A loop tyrosine, against which the starting binder gathered several side chains, was the most distinctive residue of this site on a DUF2344 domain-containing protein from Chloroflexota. The binder was a helical minibinder of 79 residues. None of the designs was made or tested; all structures and binding effects are predictions.

Target sequence: MADERPQRLRVTYRKADAVRYVGHLDLMRAWERALRRAHLPLAYTQGFSPHARLALGAPLAVGFEGDRELLDAWMSPHVAPLDVVQRLRGELPDGLSVVAVEEVPHEEPSLQSAITSATYELVFDRADIDADELRWRVDGLLATHELEWEEQRGQKTRVYDIRATVRAIDLRVEGGSVFVDMHLEAREGLTGRPLSVLDALGERARPRERRRTGLRLNEPPRTQQVLEFEEIFEEPLP

Starting binder: NAAAREEAVRQEYGDLTPEQRRSVLAQMAELSAIFEEWARRGDDGLSEEELVDQEEYENELEDMLDIARRHPLIRAALN

A model of the two together, with the target as the first chain:
């Protein structure tokens, strides 16, 4: 045991309505508490103030649900993933549930580095929003090369190219609802926020439901993808 | 009084249960306490990890303030 590195586990979990207003700090504490109550052997960090070695994925905005959120937890001694699932049964607060537990090689990047983009679904009451006008504004944003955006975040004014954070926005109208799906960057220094994107679209309506539907890992950089595509495009086409 | 203020916040805010409102207020108070402690220690007293956490916690507090802006009683309680 002392001779081995702690086991690295990745938990995929759901953050549902009952805890949608639990912020990142309290969510981390909720997970640490649940893992300890399940008698799981969390490893501790080294250094100035040792604490349980636990890393949540990209912070999720308060008021959002999450369908496939990620955290990494380190165990010493090692624990089988199925045992983790079994021990956590009944120990999580309402609204948190395990989707999967996987062992991760120690060589894998940190979750902060590995997460590259995120997908979101926003749901509006159809009466609150003009879907045709929003679709026109979405088409306009996607056609724009760049859009300088300024917003107040805490004590700072953040100025950035919000267009660069947007990979895709899709709209659909179903019954009494308008669904807006967004695929946004989630890299260090290039992270899109769904509500900031709505603000940039000039949309004042706020969604009834807000969820992050997925996190994507280890995608090649957007610039490299463009360069590789241009190289392929320069190859002889029929 | 406190009961009347709680009812006004519930009516104004619409989407939050009393428990959810209490949770938001408690989290904002805790984030504020963390910022006060970090200010007391100064920049030299914060680790690299704590400096990264500071930015994330500022964003989280702003998200909660956005929620609270719809409730004058929550804003007043924060002073």
């Amino acid at each position: 045991m002392a001779d081995e590195r702690p086991q690295r586990l990745r938990v995929t979990y759901r953050k549902a309505d009952a805890v949608r207003y639990v912020g990142h700090l309290d969510l981390m504490r909720a997970w640490e508490r649940a893992l300890r109550r399940a008698h799981l052997p969390l490893a501790y960090t080294q250094g100035f103030s040792p604490h349980a070695r636990l890393a949540l994925g990209a912070p999720l905005a308060v008021g959002f649900e999450g369908d496939r959120e990620l955290l990494d937890a380190w165990m010493s001694p090692h624990v089988a993933p199925l045992d983790v699932v079994q021990r956590l049964r009944g120990e999580l607060p309402d609204g948190l549930s395990v989707v999967a537990v996987e062992e991760v090689p120690h060589e894998e990047p940190s979750l902060q580095s590995a997460i590259t983009s995120a997908t979101y679904e926003l749901v509006f009451d159809r009466a609150d929003i003009d879907a045709d006008e929003l679709r026109w504004r979405v088409d306009g944003l996607l056609a724009t090369h760049e859009l300088e955006w300024e917003e107040q975040r805490g004590q700072k004014t953040r100025v950035y190219d919000i267009r660069a954070t947007v990979r895709a926005i899709d709209l659909r109208v179903e019954g009494g609802s308008v669904f807006v799906d967004m695929h946004l960057e989630a890299r260090e220094g290039l992270t899109g926020r769904p509500l900031s994107v709505l603000d940039a679209l000039g949309e004042r309506a706020r969604p009834r439901e807000r969820r992050r539907t997925g996190l994507r890992l280890n995608e090649p950089p957007r610039t490299q993808q463009v360069l590789e595509f241009e190289e392929i495009f320069e190859e002889p086409l029929p | 009084n406190a009961a009347a203020r709680e009812e006004a916040v519930r009516q104004e805010y619409g989407d939050l249960t009393p428990e959810q409102r209490r949770s938001v207020l408690a989290q904002m108070a805790e984030l504020s306490a963390i910022f006060e402690e970090w200010a007391r220690r100064g920049d030299d007293g914060l680790s690299e990890e704590e400096l990264v956490d500071q930015e994330e916690y500022e964003n989280e507090l702003e998200d909660m303030l956005d929620i609270a802006r719809r409730h004058p009683l929550i804003r007043a309680a924060l002073n």

In the starting model, binder Leu16, Gln20, Val24 and Ile67 surrounded that tyrosine, target Tyr21. The binder's second helix ran past target residues 21 to 29, while its third lay across target His24, Pro59 and Val62 and reached Arg153 and Arg193. Each variant carried a single binder edit and was compared with the current lead, initially the starting design.

## Variant 1: Glu62→Leu

Glu62→Leu was predicted to bind more weakly than the starting design. The glutamate, on the third helix, had rested against target Arg153, whereas the leucine variant could not be placed reliably on the target. An acidic side chain probably suited this positively charged neighbour better than a hydrocarbon did.

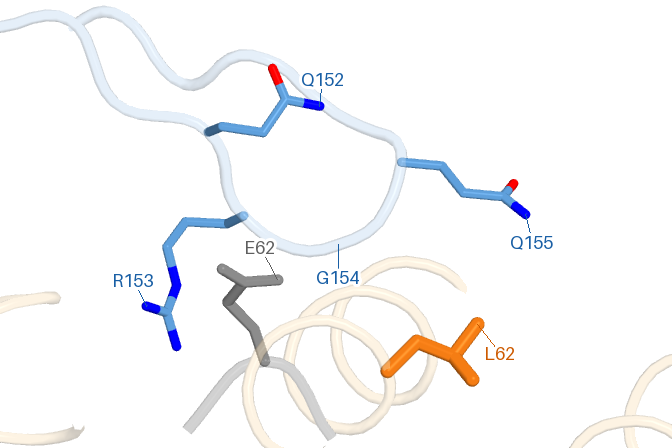
Glu62→Leu laid onto the earlier pose near target Arg153 and Gly154, with the old side chain in gray, the new one in orange and target residues in blue. Throughout, dashed lines are the polar contacts of just the one model drawn; the discussion ignores those that don't recur across predictions.

## Variant 2: Glu60→Asp

With Glu60→Asp, the design was predicted to bind far more tightly, and it became the current lead. This third-helix residue kept its contact with target Gly23 and its hydrogen bond to the His24 backbone, but now packed against target Val62 instead of His24. Elsewhere, binder Glu56 gained a hydrogen bond to target His24, and binder Glu12 and Tyr13 reached target Arg206 and Arg210 respectively, although binder Ile67 left Val62. Shorter by one methylene, aspartate may have let the helix settle better while preserving the backbone bond.

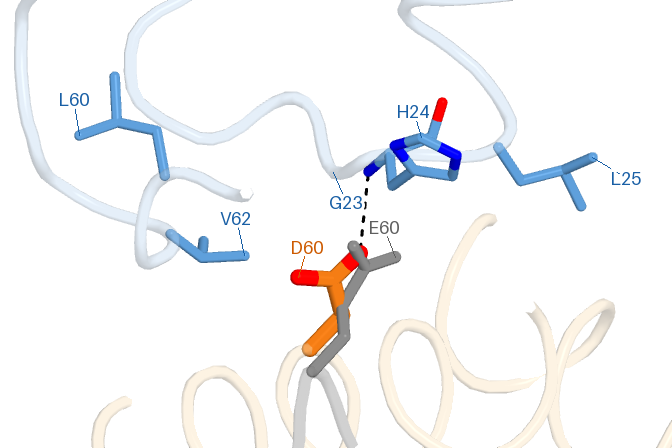
Glu60→Asp beside target Gly23, His24 and Val62.

## Variant 3: Glu49→Met

The Glu49→Met variant was predicted to bind much more weakly. Glu49, early in the third helix, had hydrogen-bonded to target His51. Methionine gave no dependable pose, so the contacts could not distinguish the cost of losing that bond from the cost of introducing a long hydrophobic side chain.

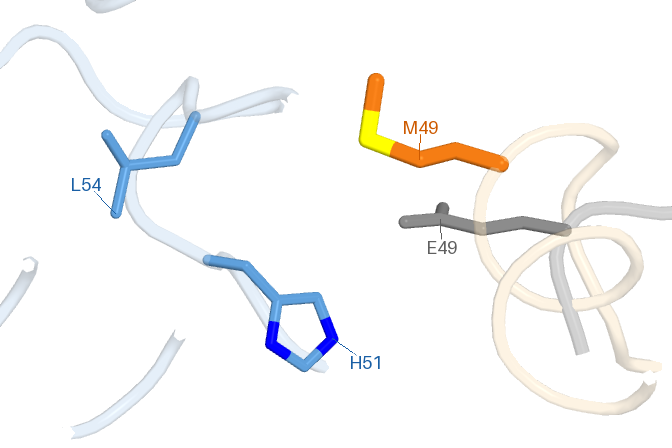
Glu49→Met with target His51 and Leu54.

## Variant 4: Asp63→Ser

Weaker binding was predicted for Asp63→Ser. From the third helix, the aspartate had formed salt bridges with target Arg153 and Arg193, hydrogen-bonded to the Val62 backbone and packed against Ala61 and Val62. Serine retained only the Val62 packing, and other contacts lapsed, including a salt bridge from binder Glu58 to target Lys156. A short, neutral hydroxyl apparently could not replace a carboxylate between two arginines.

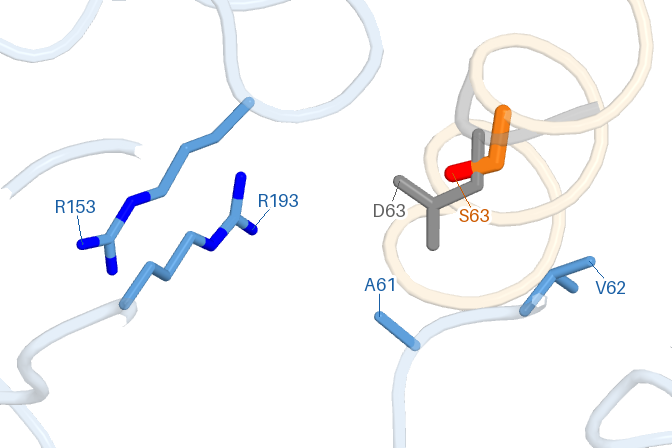
Asp63→Ser among target Ala61, Val62, Arg153 and Arg193.

## Variant 5: Leu31→Phe

Leu31→Phe was predicted to bind far more weakly than the current lead. The leucine, on the second helix, had only grazed target Leu25, and no trustworthy arrangement of the complex emerged with phenylalanine. The larger ring may have crowded the interface or disturbed the binder's own helix packing, but the contacts did not settle the cause.

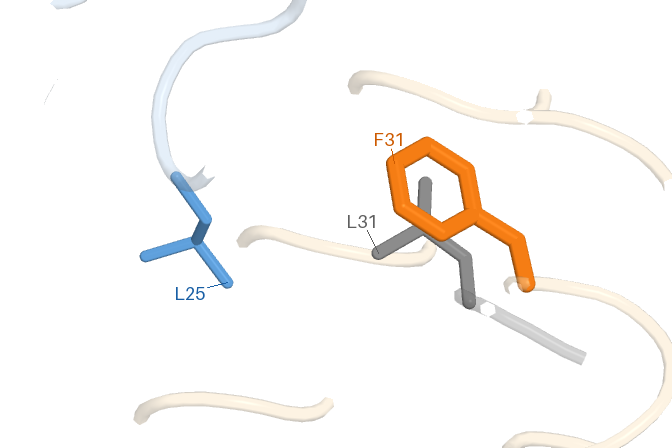
Leu31→Phe next to target Leu25.

## Variant 6: Glu56→Gly

After Glu56→Gly, predicted binding was much weaker. The glutamate had hydrogen-bonded to target His24 and lain against both His24 and Pro59, which glycine scarcely reached. Binder Leu31 and Ile34 picked up target Leu25 and binder Asp53 bonded to His24, but contacts with target Asp17, Tyr21 and Val62 were lost. Removing the side chain probably cost both local packing and stability in the third helix, since glycine favors helices poorly.

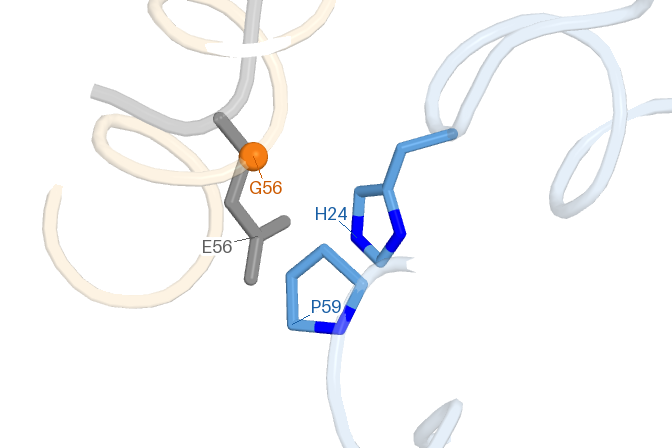
Glu56→Gly facing target His24 and Pro59.

## Variant 7: Glu49→Ser

Glu49→Ser left predicted binding essentially unchanged and was not carried forward. Serine gave up the hydrogen bond to target His51 and made no lasting contact in its place. That bond therefore seemed dispensable, which suggested that the earlier penalty had come from methionine itself.

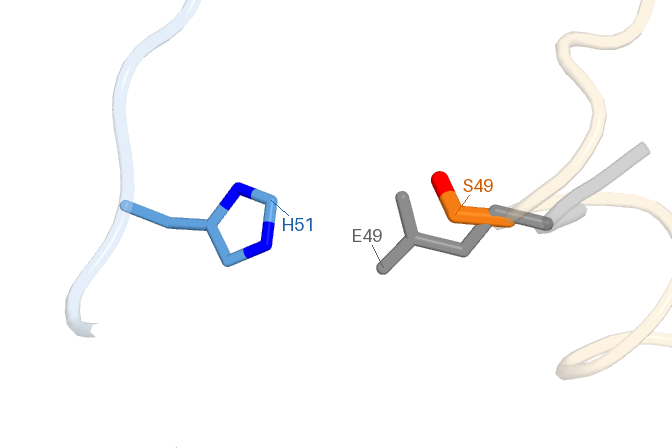
Glu49→Ser near target His51.

## Variant 8: Glu56→Gln

The Glu56→Gln variant was predicted to bind about as tightly as the current lead, which was retained. Glutamine reproduced the hydrogen bond to target His24 and the packing against His24 and Pro59. Read alongside the glycine variant, this implied that the position needed reach and a polar tip more than a negative charge.

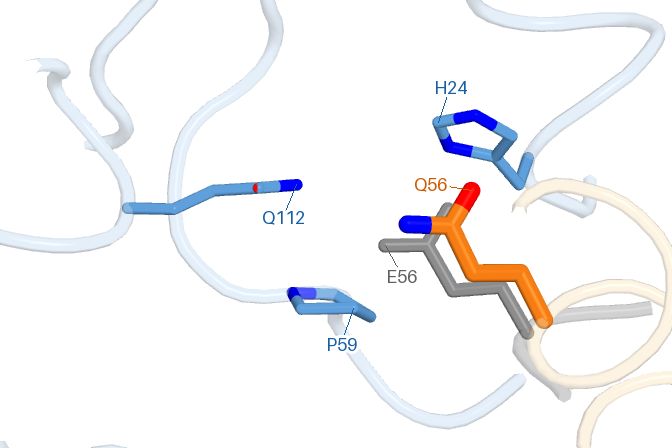
Glu56→Gln with target His24, Pro59 and Gln112.

## Variant 9: Glu58→Tyr

No appreciable change in binding was predicted for Glu58→Tyr, and the current lead kept its glutamate. This third-helix position exchanged a salt bridge with target Lys156 for packing against Arg153 and Lys156 and hydrogen bonds to the target backbone at Arg153 and Gln155. Meanwhile, binder Tyr13 and Glu62 lost their packing against target Arg210 and Gly154 respectively. The gains and losses appeared to cancel.

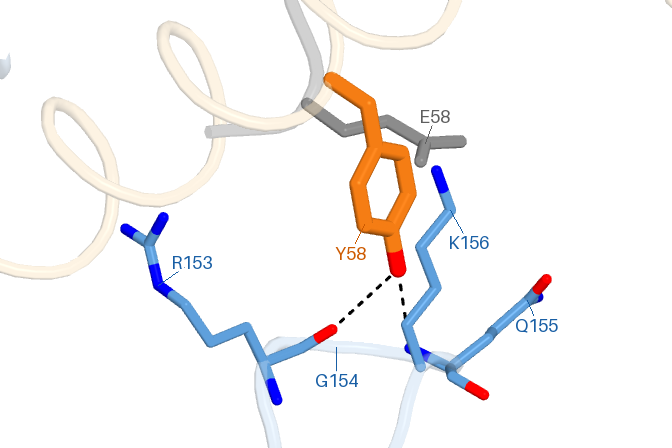
Glu58→Tyr alongside target residues Arg153 to Lys156.

## Variant 10: Leu16→Met

Leu16→Met was predicted to bind more tightly and joined Asp60 in the current lead. Both side chains packed against target Tyr21 from the loop between the binder's first two helices, but with methionine present, binder Tyr13 also met the ring. Flexible and unbranched, methionine may have fitted the aromatic surface while leaving room for its neighbour.

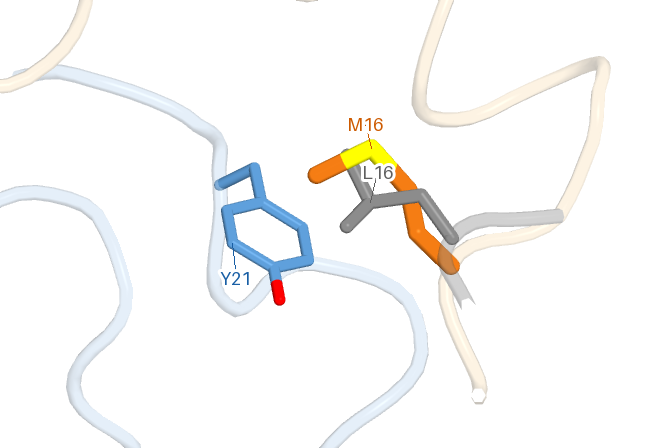
Leu16→Met against target Tyr21.

## Variant 11: Glu12→Gly

Tighter binding was also predicted for Glu12→Gly, which was carried forward. The loop glutamate had packed against target Arg206 and formed a salt bridge with Arg210, whereas glycine only brushed this arginine-rich patch. However, the backbone of binder Gln11 gained a hydrogen bond to target Arg210, and binder Glu49 engaged target His51 again, while binder Gln27 left target Asp26. Glycine's conformational freedom may have let the loop present its backbone more favorably, outweighing the lost salt bridge.

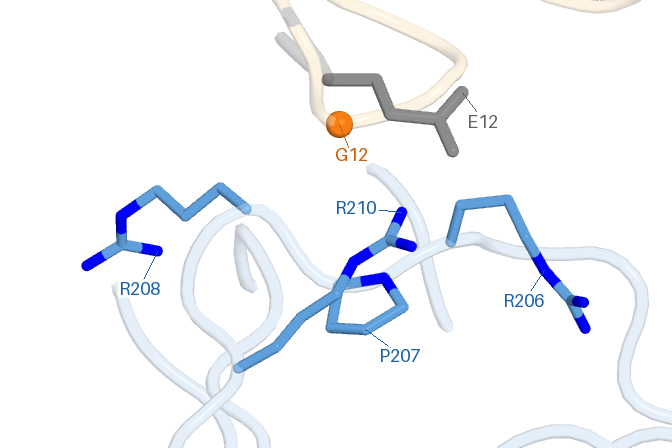
Glu12→Gly near target Arg206, Pro207, Arg208 and Arg210.

## Variant 12: Asp60→Tyr

With Asp60→Tyr, the design was predicted to bind more weakly. Tyrosine kept the hydrogen bond to the target His24 backbone and packed against Gly23, His24 and Pro59, but left Val62, and the binder shifted. Binder Asp15 gained contacts with target Arg20 and Tyr21, while binder Gln20, Val24 and Gln27 each lost an interaction with that same loop. Of the three side chains tried here, the smallest fared best, suggesting that space was limited.

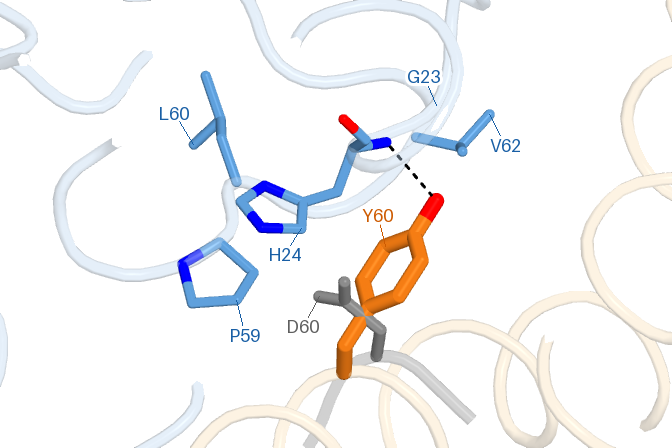
Asp60→Tyr with target Gly23, His24, Pro59 and Val62, the old binder laid onto the new pose.

## Variant 13: Gln11→Trp

Gln11→Trp made little difference to predicted binding and was not adopted. At the end of the first helix, tryptophan preserved the backbone hydrogen bond to target Arg210 and added packing against Arg206. Binder Asp66 gained a salt bridge with target Arg153, while binder Glu49 lost its packing against target His51. The useful interaction at position 11 seemed to belong to the main chain.

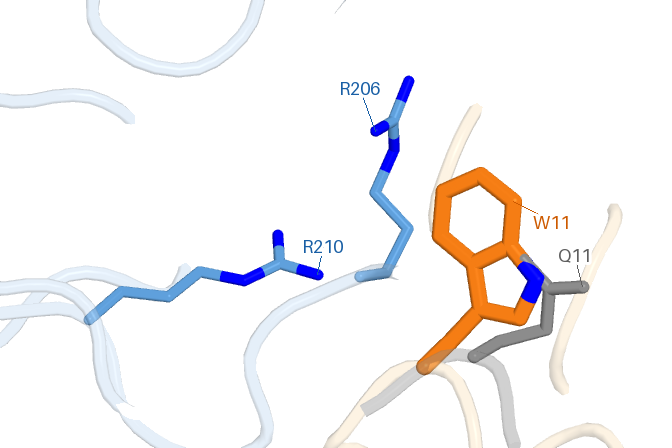
Gln11→Trp beside target Arg206 and Arg210.

## Variant 14: Glu58→Tyr

Repeated on a lead that now carried Met16 and Gly12, Glu58→Tyr was predicted to bind far more weakly. The salt bridge to target Lys156 was again removed, but this time the binder found no convincing placement. The contacts did not explain the difference from the earlier attempt. An edit tolerated in one background evidently need not be tolerated in another.

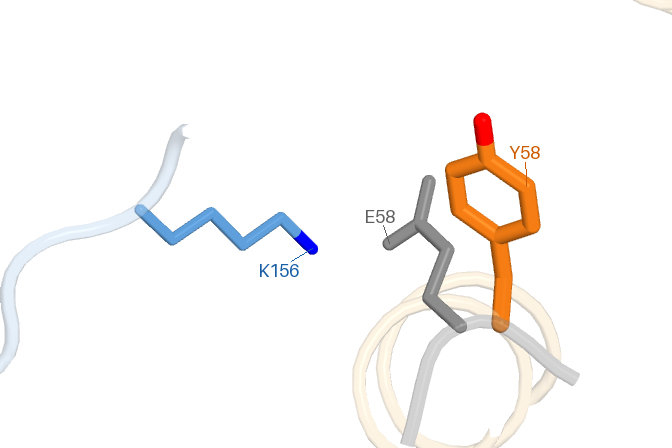
Glu58→Tyr laid onto the earlier pose near target Lys156.

## Variant 15: Gln20→Arg

Predicted binding held steady with Gln20→Arg, so the current lead stood. The new arginine, on the second helix, kept the hydrogen bond to the target Asp17 backbone and the packing against Tyr21, adding a salt bridge with Asp17 and contact with the target's own Arg20. Binder Asp15 also engaged this loop, though close to the like-charged Asp17. That repulsion, together with packing lost by binder Val24 and Asp60, may have offset the gains.

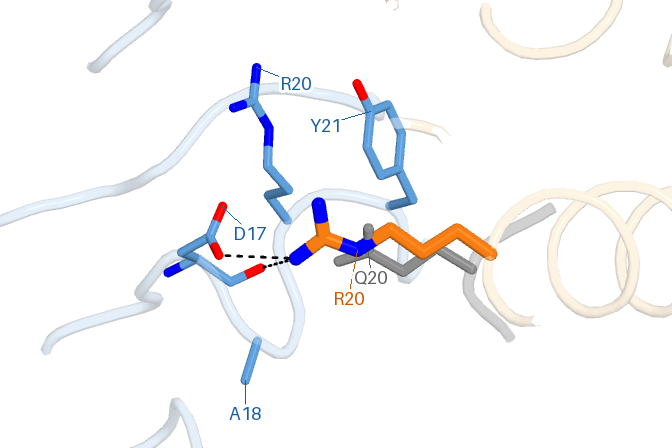
Binder Gln20→Arg with target Asp17, Ala18, Arg20 and Tyr21.

## Variant 16: Arg70→Glu

The Arg70→Glu variant was predicted to bind more weakly. Late in the third helix, the arginine had lain against target Arg206 despite their shared charge. Glutamate formed no persistent contact with the target, and binder Gln11 lost its bond to target Arg210 while binder Tyr13 left target Tyr21. Binder Asp66 did gain a salt bridge with target Arg153. Arginines can stack through their flat guanidinium groups, so the original packing may have been worth more than the repulsion cost.

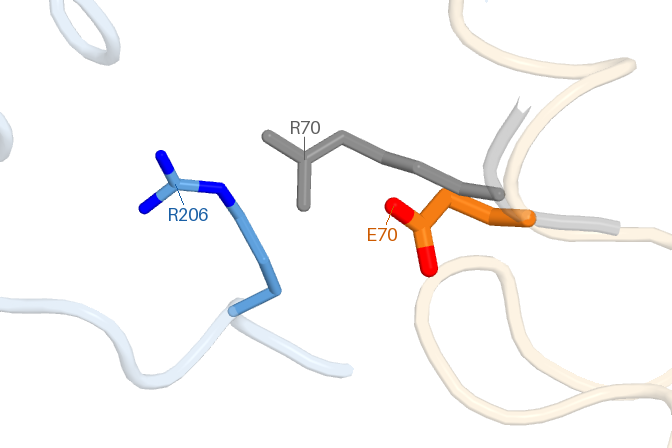
Arg70→Glu next to target Arg206.

## Variant 17: Glu62→Lys

Much weaker binding was predicted for Glu62→Lys. In the current lead, the glutamate packed against target Arg153 and Gly154 and hydrogen-bonded to the Gly154 backbone; with lysine, the binder's position became uncertain. A positive charge beside Arg153 was probably repulsive, consistent with the milder penalty for neutral leucine in the starting design.

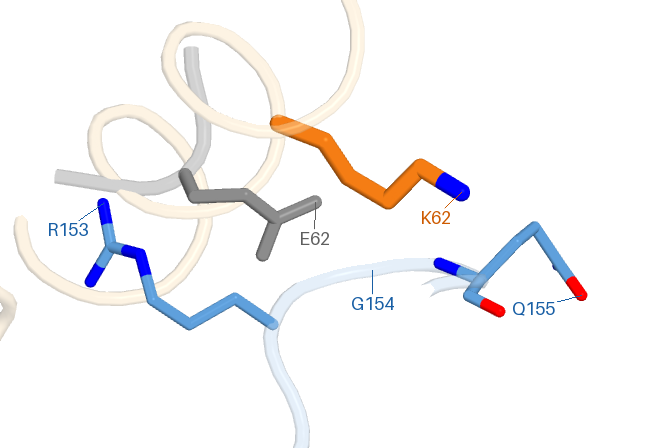
Glu62→Lys laid onto the earlier pose beside target Arg153, Gly154 and Gln155.

## Variant 18: Gln11→Ala

Gln11→Ala was predicted to bind neither more tightly nor more weakly to any clear degree, and glutamine was kept. The backbone hydrogen bond to target Arg210 survived. Similar outcomes for alanine, glutamine and tryptophan supported the inference that this side chain mattered little.

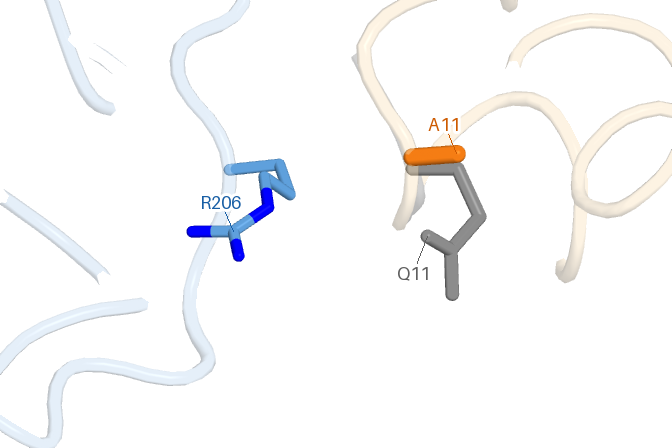
Gln11→Ala near target Arg206.

## The final design and the site's preferences

The best design overall was Glu12→Gly + Leu16→Met + Glu60→Asp. It was predicted to bind far more tightly than the starting design, and its interface was modelled with confidence.

Final binder: NAAAREEAVRQGYGDMTPEQRRSVLAQMAELSAIFEEWARRGDDGLSEEELVDQEEYENDLEDMLDIARRHPLIRAALN

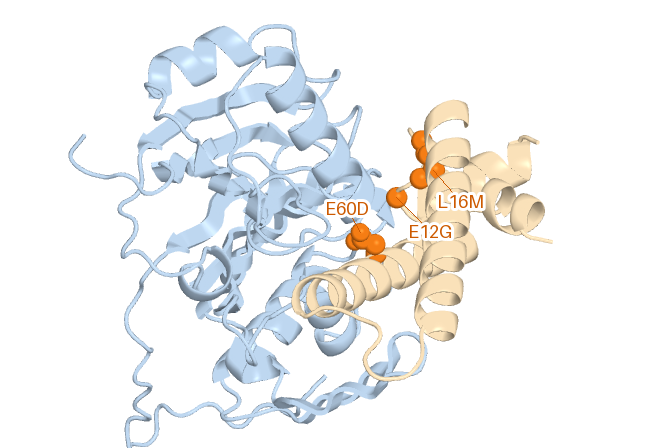
The final complex, with the target in pale blue, the binder in pale orange and the side chains that differ from the start as orange spheres.

The predictions favored an acidic third helix facing the target's basic residues: binder Asp63 between Arg153 and Arg193, binder Glu62 beside Arg153 and Gly154, and binder Glu58 paired with Lys156. Near target His24, they favored a short aspartate at binder position 60 and a longer polar side chain, glutamate or glutamine, at 56. Around target Tyr21, methionine was preferred to leucine at binder position 16, within a cluster completed by Tyr13, Gln20, Val24 and Ile67. Beside target Arg206 and Arg210, glycine at binder position 12 and arginine at 70 each fared better than glutamate, so simple charge matching was a poor guide there.

Binder position 11 tolerated both small and large side chains, 20 accepted arginine, and 49 accepted serine. The predictions argued against removing the acids at 62 and 63, especially by reversing the charge at 62, and against glycine at 56, methionine at 49, phenylalanine at 31, and tyrosine at 60 or, once Gly12 and Met16 were present, at 58.